The target is an MbtH domain protein from Xanthomonadales.

Target sequence, whose residues carry no prefix: MVDVVEFLSSGDHPVELSRYASAGELQSRIERGYVLVKFTDTRGGTELGVRLDKSRCAIDGADFDKAAGRVRLLGTLTLDFVDVECEVDIDVASLAGQGRIRVLDAAAATHH

Starting antibody Fv, with heavy (H:) and light (L:) chains each numbered sequentially: VH: DVQLQESGPSLVKPSQTLSLTCSVTGDPFIFNALSWIRKFPGNRLEYMGYVYNGGSTGYNPSLKSRISITRDTSKNQYYLDLNSVTTEDTATYYCANNDGDYWGQGTLVTVSA VL: DIVLTQSPATLSVTPGNSVSLSCRASQSISSRLHWYQQKSHESPRLLIKYASTLESGIPSRFSGSGSGTDFTLSINSVETEDFGMYFCQQSSSSLYTFGGGTKLEIK

A model of the two together, with the target as the first chain:
Amino acid sequence: MVDVVEFLSSGDHPVELSRYASAGELQSRIERGYVLVKFTDTRGGTELGVRLDKSRCAIDGADFDKAAGRVRLLGTLTLDFVDVECEVDIDVASLAGQGRIRVLDAAAATHH
Amino acid sequence: DVQLQESGPSLVKPSQTLSLTCSVTGDPFIFNALSWIRKFPGNRLEYMGYVYNGGSTGYNPSLKSRISITRDTSKNQYYLDLNSVTTEDTATYYCANNDGDYWGQGTLVTVSA
Amino acid sequence: DIVLTQSPATLSVTPGNSVSLSCRASQSISSRLHWYQQKSHESPRLLIKYASTLESGIPSRFSGSGSGTDFTLSINSVETEDFGMYFCQQSSSSLYTFGGGTKLEIK
């Protein structure tokens, strides 16, 4: 079996926001600070709940009313004992794009 | 806050299917995967398997032909089905997130004729 | 399967003394080794993740070390609340496995 953290932290991967039916629903979830992101290149797909860091998201390039443009979303989660950052770039019309995770250094929490 | 709770029968007859539910209360996005673990008499722990929120599963090879783990994300519930049980399946069954920091209280299931 | 072997099976200690518990993996698991405490009639409680990272709310008398195949849980100045079972668990593969446990009991 493949270590999903190691796999998803190596390069960019295709993602879908398959839980949302519309750009408007996506906009609402961004405002609430959580999005569900499905990485589609694992067996059965890997759907991750990402707690957004709104200050590091870029949504100004999107028109959610017209379902146009792109957003870059960035947030954190814990995946199989590993604290990770997840960044996705999403086409608002298709609700699909590219994503990656980055392992957060747990030892860095002790740096002052 | 987040709580997990197992529920289901405490007594199951040999050859039947053991069916358990794990109910999750609190933040609906608290888990990316849910696991089932059992503890036998004599304190041996066995990881049975998991389900990711996307539906991907992995099962312990020793159980692979008998186990099914599923979920209903609209109810925040996760299910364990273990087919064709024997007395050797008598154990305390736990649900836990796949990061090990949230556990249900456990439910003892006795398999006896 | 990755087999985790814990030793000793039982460790008797007088409160106030320090102890170390061993966990040995059948193959390298890097630092993907986690420690749990389980007292009678309770669920397992995560103490340490990634070999050495102390979970929030766990007393600082607990510490962990090791990487690869050899791991140690240390308890400095054991308190009466520390008696119970201790398990190691690996997450190097998606099929997690547990050690057989060490029972920490009063001497």

All structures here are computed, and every statement about binding is a prediction drawn from a modelled interface, not a measurement.

## Round 1: H:G54→L

With H:G54→L in CDR-H2, predicted affinity falls. The glycine only grazes G44, G45 and E47, and the leucine variant yields no reliable model of the complex. Leucine adds bulk and restricts the backbone, but without a dependable structure the cause stays uncertain.

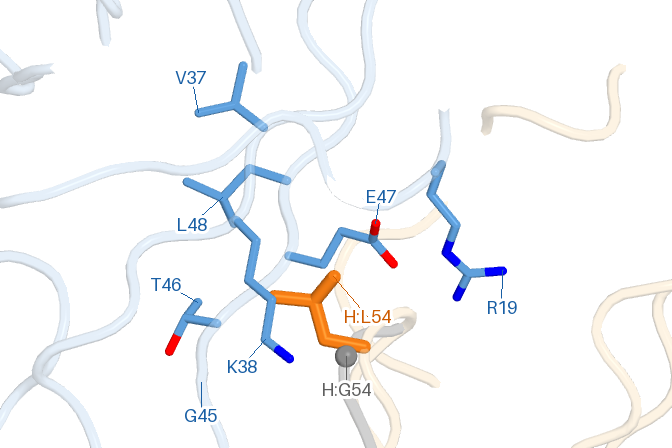
H:G54→L laid onto the earlier design's pose near K38, G45, T46 and E47, with the old side chain gray, the new one orange and target residues blue. Only one of the repeated predictions is pictured each time, with dashes for its possible hydrogen bonds; the text follows the consensus of the predictions, so the two can differ.

## Round 2: H:D99→T

The CDR-H3 change H:D99→T is expected to hurt. The aspartate rests against T78 and hydrogen-bonds to the backbone of D80 and F81, despite lying near the like charge of D80. Threonine removes that repulsion, yet the complex can no longer be modelled with confidence. Its short, branched side chain may be unable to reach the same backbone groups.

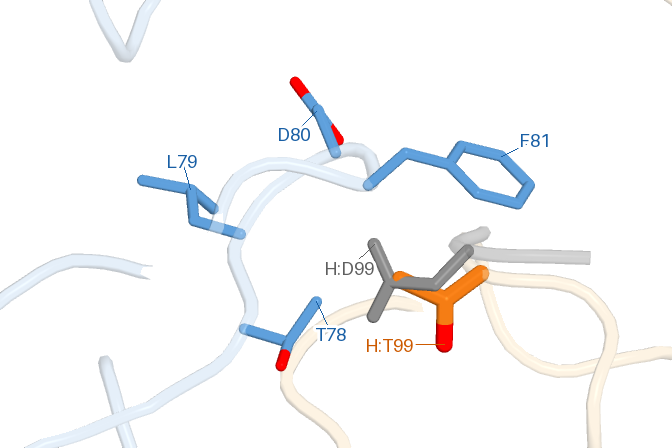
H:D99→T beside T78, L79, D80 and F81.

## Round 3: H:D27→V

H:D27→V, in CDR-H1, gives a poorer predicted binder. The aspartate has no lasting contact with the target, and the valine variant has no dependable placement, so contacts do not explain the result. The polar residue might help maintain the loop's shape.

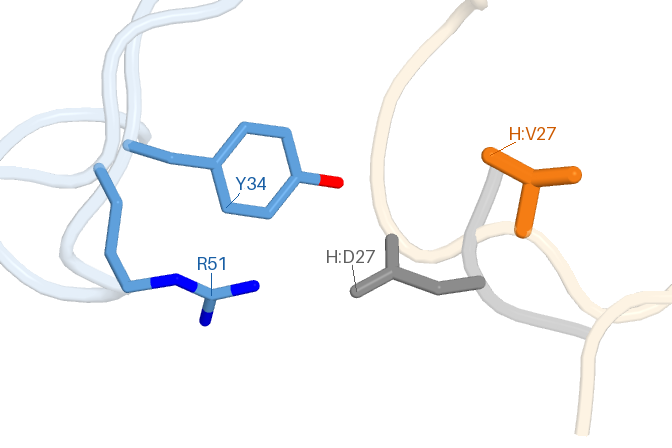
H:D27→V with Y34 and R51.

## Round 4: H:N32→G

Predicted affinity is lower with H:N32→G. This CDR-H1 asparagine lies against L48 and hydrogen-bonds to the backbone of G49 and T78, both in target strands. Glycine has no side chain to bridge them, which plausibly explains why no convincing complex emerges.

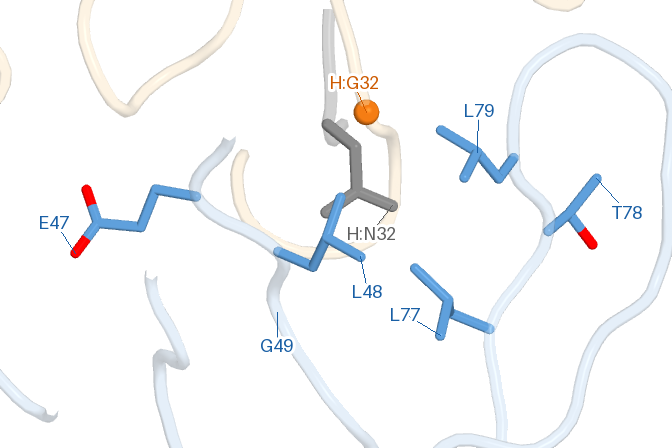
H:N32→G near L48, G49 and T78.

## Round 5: L:Y50→N

L:Y50→N, in CDR-L2, is predicted to be helpful. The tyrosine packs against V82, whereas the smaller asparagine hydrogen-bonds to the backbone of F81. A well-placed polar bond to this target loop seems to be worth more than the ring's contact. The variant replaces the starting design as the current lead.

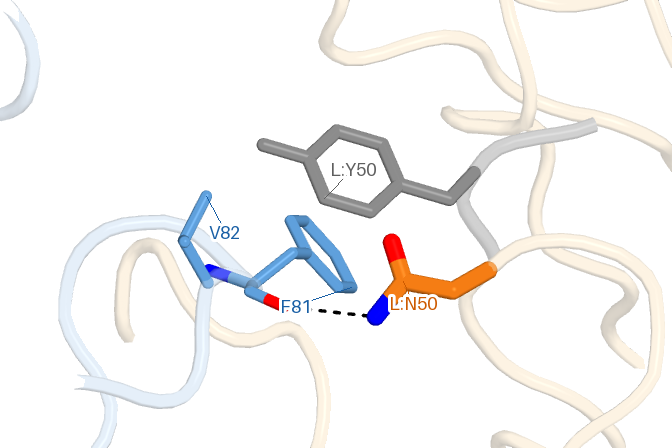
L:Y50→N next to F81 and V82.

## Round 6: H:Y52→W

When H:Y52→W is made in CDR-H2, predicted affinity falls. The tyrosine touches V4 and hydrogen-bonds to D80. Tryptophan keeps V4 and extends to T46 and L79, but loses that bond. Elsewhere, L:Y96 gains a hydrogen bond to D80 and L:S30 meets H111. These additions apparently do not make up for replacing tyrosine, whose hydroxyl is well suited to a carboxylate.

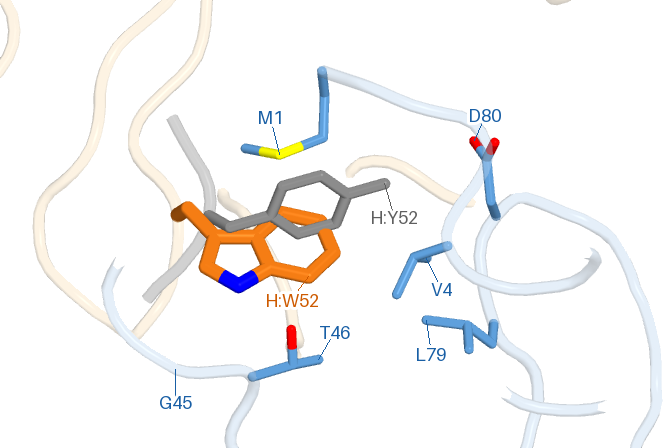
H:Y52→W among V4, T46, L79 and D80.

## Round 7: H:F29→Y and H:G54→L

Combining H:F29→Y with H:G54→L raises predicted affinity. In CDR-H1, the tyrosine keeps the phenylalanine's contact with L36 and its backbone hydrogen bond to Y34, while giving up contact with R19. In CDR-H2, where glycine merely brushes R43, G44 and G45, leucine lies across K38, G45, T46 and E47. Even charged residues such as lysine and glutamate have carbon stretches that a leucine can cover.

The same leucine was predicted to be harmful in round 1, so its effect appears to depend on the rest of the binder. This round cannot divide the credit between the changes, and both enter the current lead.

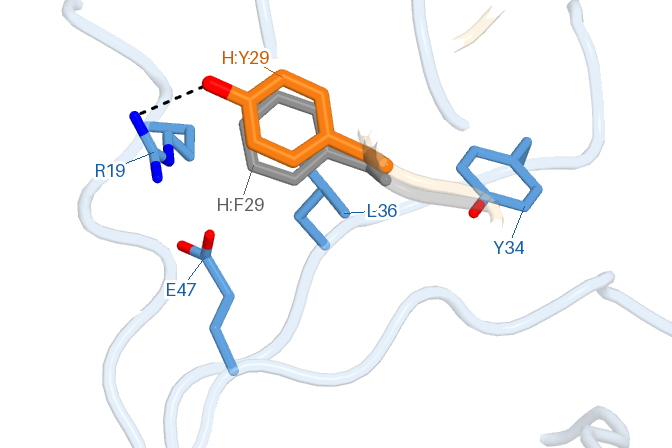
H:F29→Y with R19, Y34, L36 and E47.

## Round 8: H:N53→L and H:N98→S

Predicted affinity is far lower with H:N53→L and H:N98→S together. In CDR-H2, the new leucine turns a glancing contact with E47 into packing. In CDR-H3, the asparagine skims D80 and F81, and serine skims only F81.

The wider interface also shifts. H:N32 loses its bond to the T78 backbone, H:Y52 loses its bond to D80, and H:L54 leaves T46. New contacts form from H:I30 to Y34, L:K49 to F81 and L:Y96 to D80, but seem not to compensate. Neither change can be blamed individually.

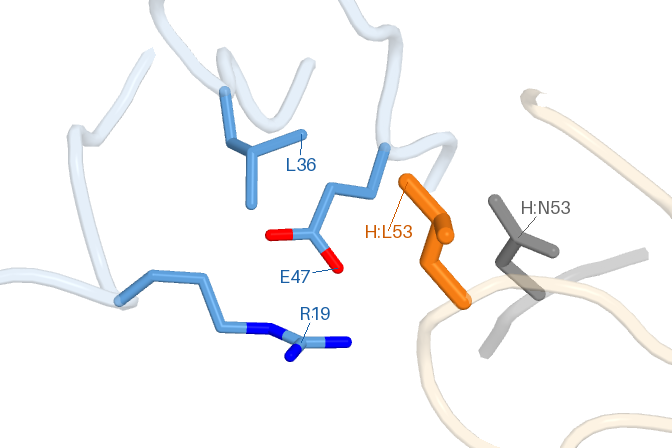
H:N53→L near R19, L36 and E47.

## Round 9: H:T57→E

H:T57→E is predicted to be harmful. Neither residue at this CDR-H2 position touches the target consistently, so the contacts offer no explanation. The added negative charge may be unwelcome near an acidic target surface, though that is conjecture.

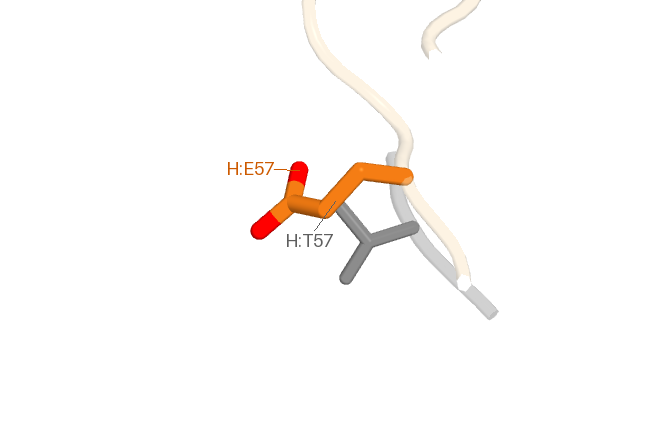
H:T57→E, with no target residue close enough to draw.

## Round 10: H:L54→S

With H:L54→S, predicted affinity falls sharply. Serine abandons the leucine's patch of K38, G45, T46 and E47 and contacts G44 instead. H:N53 gains a hydrogen bond to the E47 backbone, but H:N32 loses both its packing on L48 and its bond to T78. This single change suggests that, in the current lead, leucine both covers its own patch and steadies neighbouring contacts.

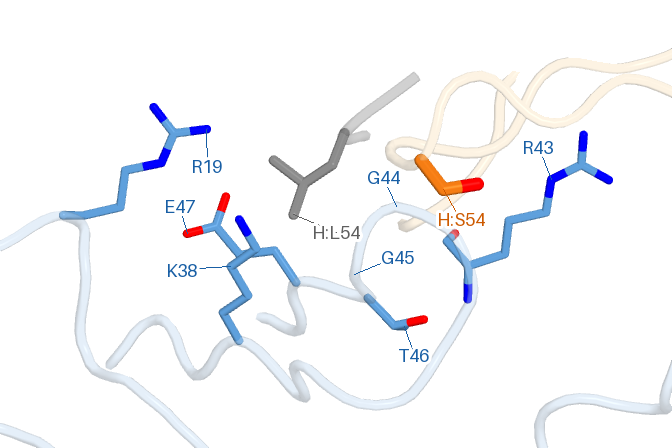
H:L54→S alongside K38, G44, G45, T46 and E47.

## Round 11: H:L54→A and L:S94→Y

Pairing H:L54→A with L:S94→Y makes a poorer predicted binder. Alanine retains K38, G45 and T46 but falls short of E47. In CDR-L3, tyrosine packs against M1, which serine hardly reaches. H:Y50 also gains contact with M1, and H:N98 hydrogen-bonds to D80. A cost from shortening the leucine would agree with round 10, although the tyrosine's effect cannot be separated out.

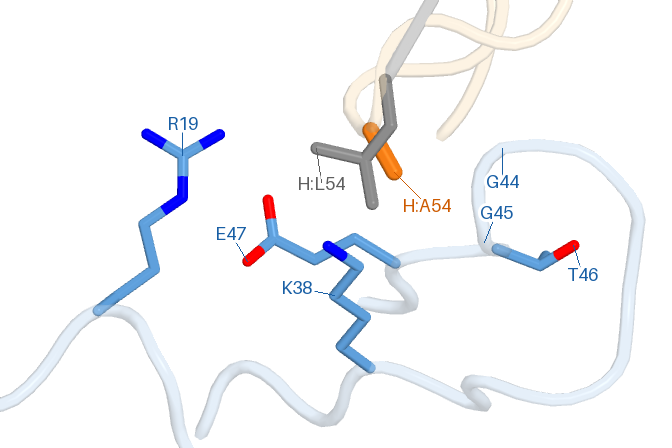
H:L54→A by K38, G45, T46 and E47.

## Round 12: H:F31→I

Predicted affinity rises with H:F31→I. Neither side chain at this CDR-H1 position engages the target steadily, and nearby H:Y29 loses its packing on L36. The contacts therefore do not account for the gain, which might come from how the loop settles. The isoleucine joins the current lead.

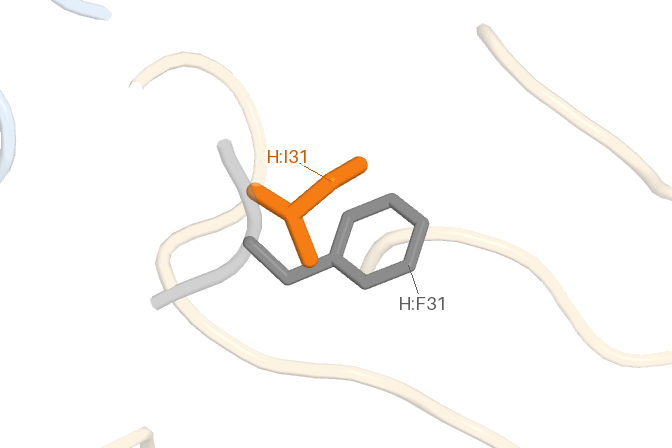
H:F31→I, with no target residue near enough to show.

## Round 13: H:P28→S

H:P28→S is expected to help. Neither proline nor serine maintains a target contact, but the adjacent H:Y29 now packs against G49 and hydrogen-bonds to R51, while H:Y52 gains packing on L79. Removing proline's backbone constraint may let CDR-H1 present its tyrosine better. The serine is carried into the current lead.

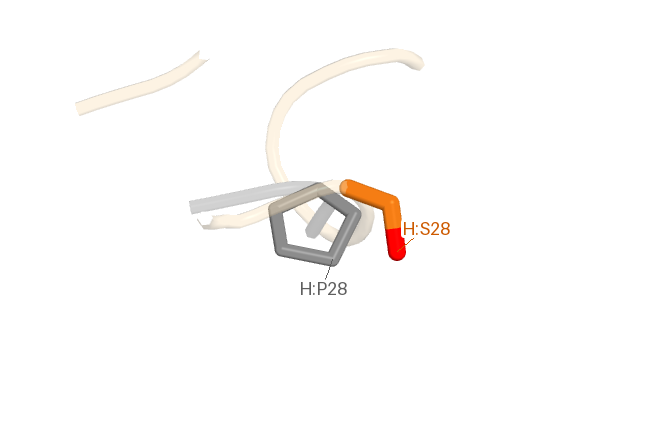
H:P28→S, with no target residue within drawing range.

## Round 14: H:D99→N

H:D99→N is predicted to be harmless, leaving modelled affinity about the same. Asparagine preserves the packing on T78 and the bonds to the D80 and F81 backbone, and adds one to the T78 backbone. Meanwhile, H:Y29 loses its bond to R51 and H:N32 its bond to T78. Set beside the threonine of round 2, this suggests that shape and hydrogen-bonding reach matter more here than charge. The current lead keeps its aspartate.

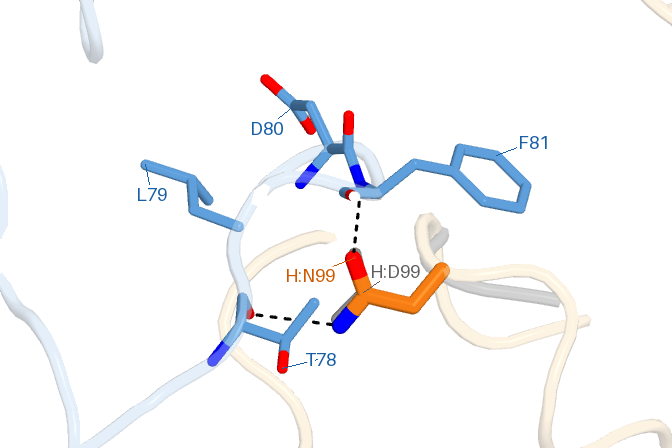
H:D99→N against T78, L79, D80 and F81.

## Round 15: H:Y52→T and L:K49→L

Together, H:Y52→T and L:K49→L give a much poorer predicted binder. In the current lead, the tyrosine packs against V4, T46 and L79 and hydrogen-bonds to D80, while the framework lysine forms a salt bridge with D83. Threonine lacks the ring's reach and leucine lacks the charge, and the variant produces no trustworthy complex. Either loss, or both, could be responsible.

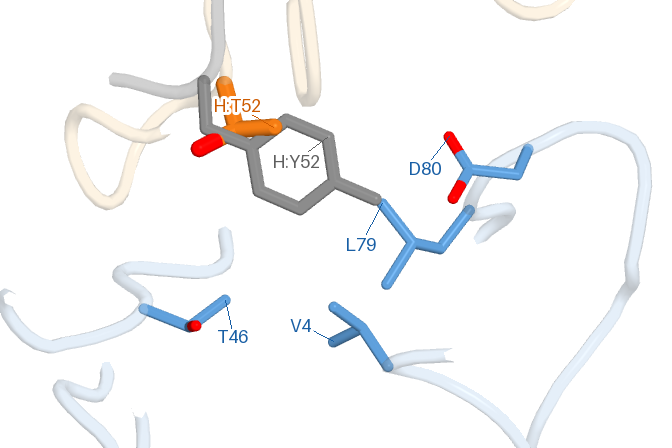
H:Y52→T laid onto the earlier design's pose near V4, T46, L79 and D80.

## The resulting design

The best design is the current lead from round 13, carrying H:P28→S, H:F29→Y, H:F31→I, H:G54→L and L:Y50→N. Its predicted affinity is far higher than that of the starting design, and its interface is modelled with confidence.

Final sequence: VH: DVQLQESGPSLVKPSQTLSLTCSVTGDSYIINALSWIRKFPGNRLEYMGYVYNLGSTGYNPSLKSRISITRDTSKNQYYLDLNSVTTEDTATYYCANNDGDYWGQGTLVTVSA VL: DIVLTQSPATLSVTPGNSVSLSCRASQSISSRLHWYQQKSHESPRLLIKNASTLESGIPSRFSGSGSGTDFTLSINSVETEDFGMYFCQQSSSSLYTFGGGTKLEIK

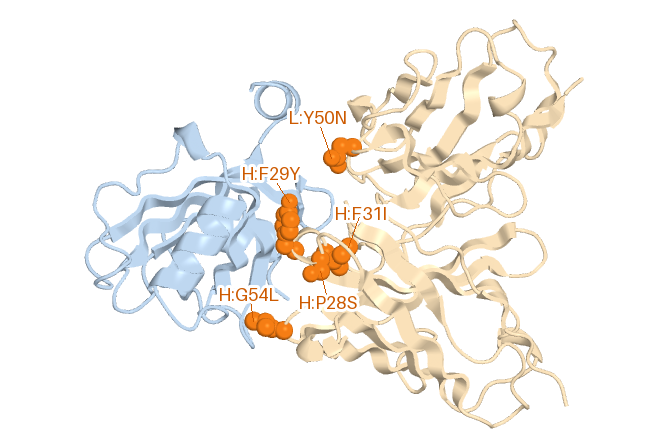
The whole final complex, with the target pale blue, the binder pale orange and side chains that differ from the start as orange spheres.

## What this target wants

The predictions favor polar side chains that reach the target's backbone: asparagine at H:32 for G49 and T78, aspartate or asparagine at H:99 for D80 and F81, and asparagine at L:50 for F81. The F81 ring itself is cradled by L:H34, L:Q89, L:S91 and L:Y96, positions left untested. H:N98 bonds to D80 and L:K49 pairs with D83, though neither was changed alone.

The models also favor tyrosine at H:52, which combines packing with a bond to D80. Tyrosine at H:29 lies against Y34, G49 and R51, and leucine at H:54 covers K38 and G45 to E47, a leucine favored only in the later backgrounds. Serine at H:28 and isoleucine at H:31 appear to help indirectly.

The predictions argue against shrinking H:N32 or the established H:L54, and against threonine at H:99, tryptophan at H:52, valine at H:27 and glutamate at H:57. Extra contacts alone do not reliably raise predicted affinity, particularly when existing hydrogen bonds to T78 and D80 are lost along the way.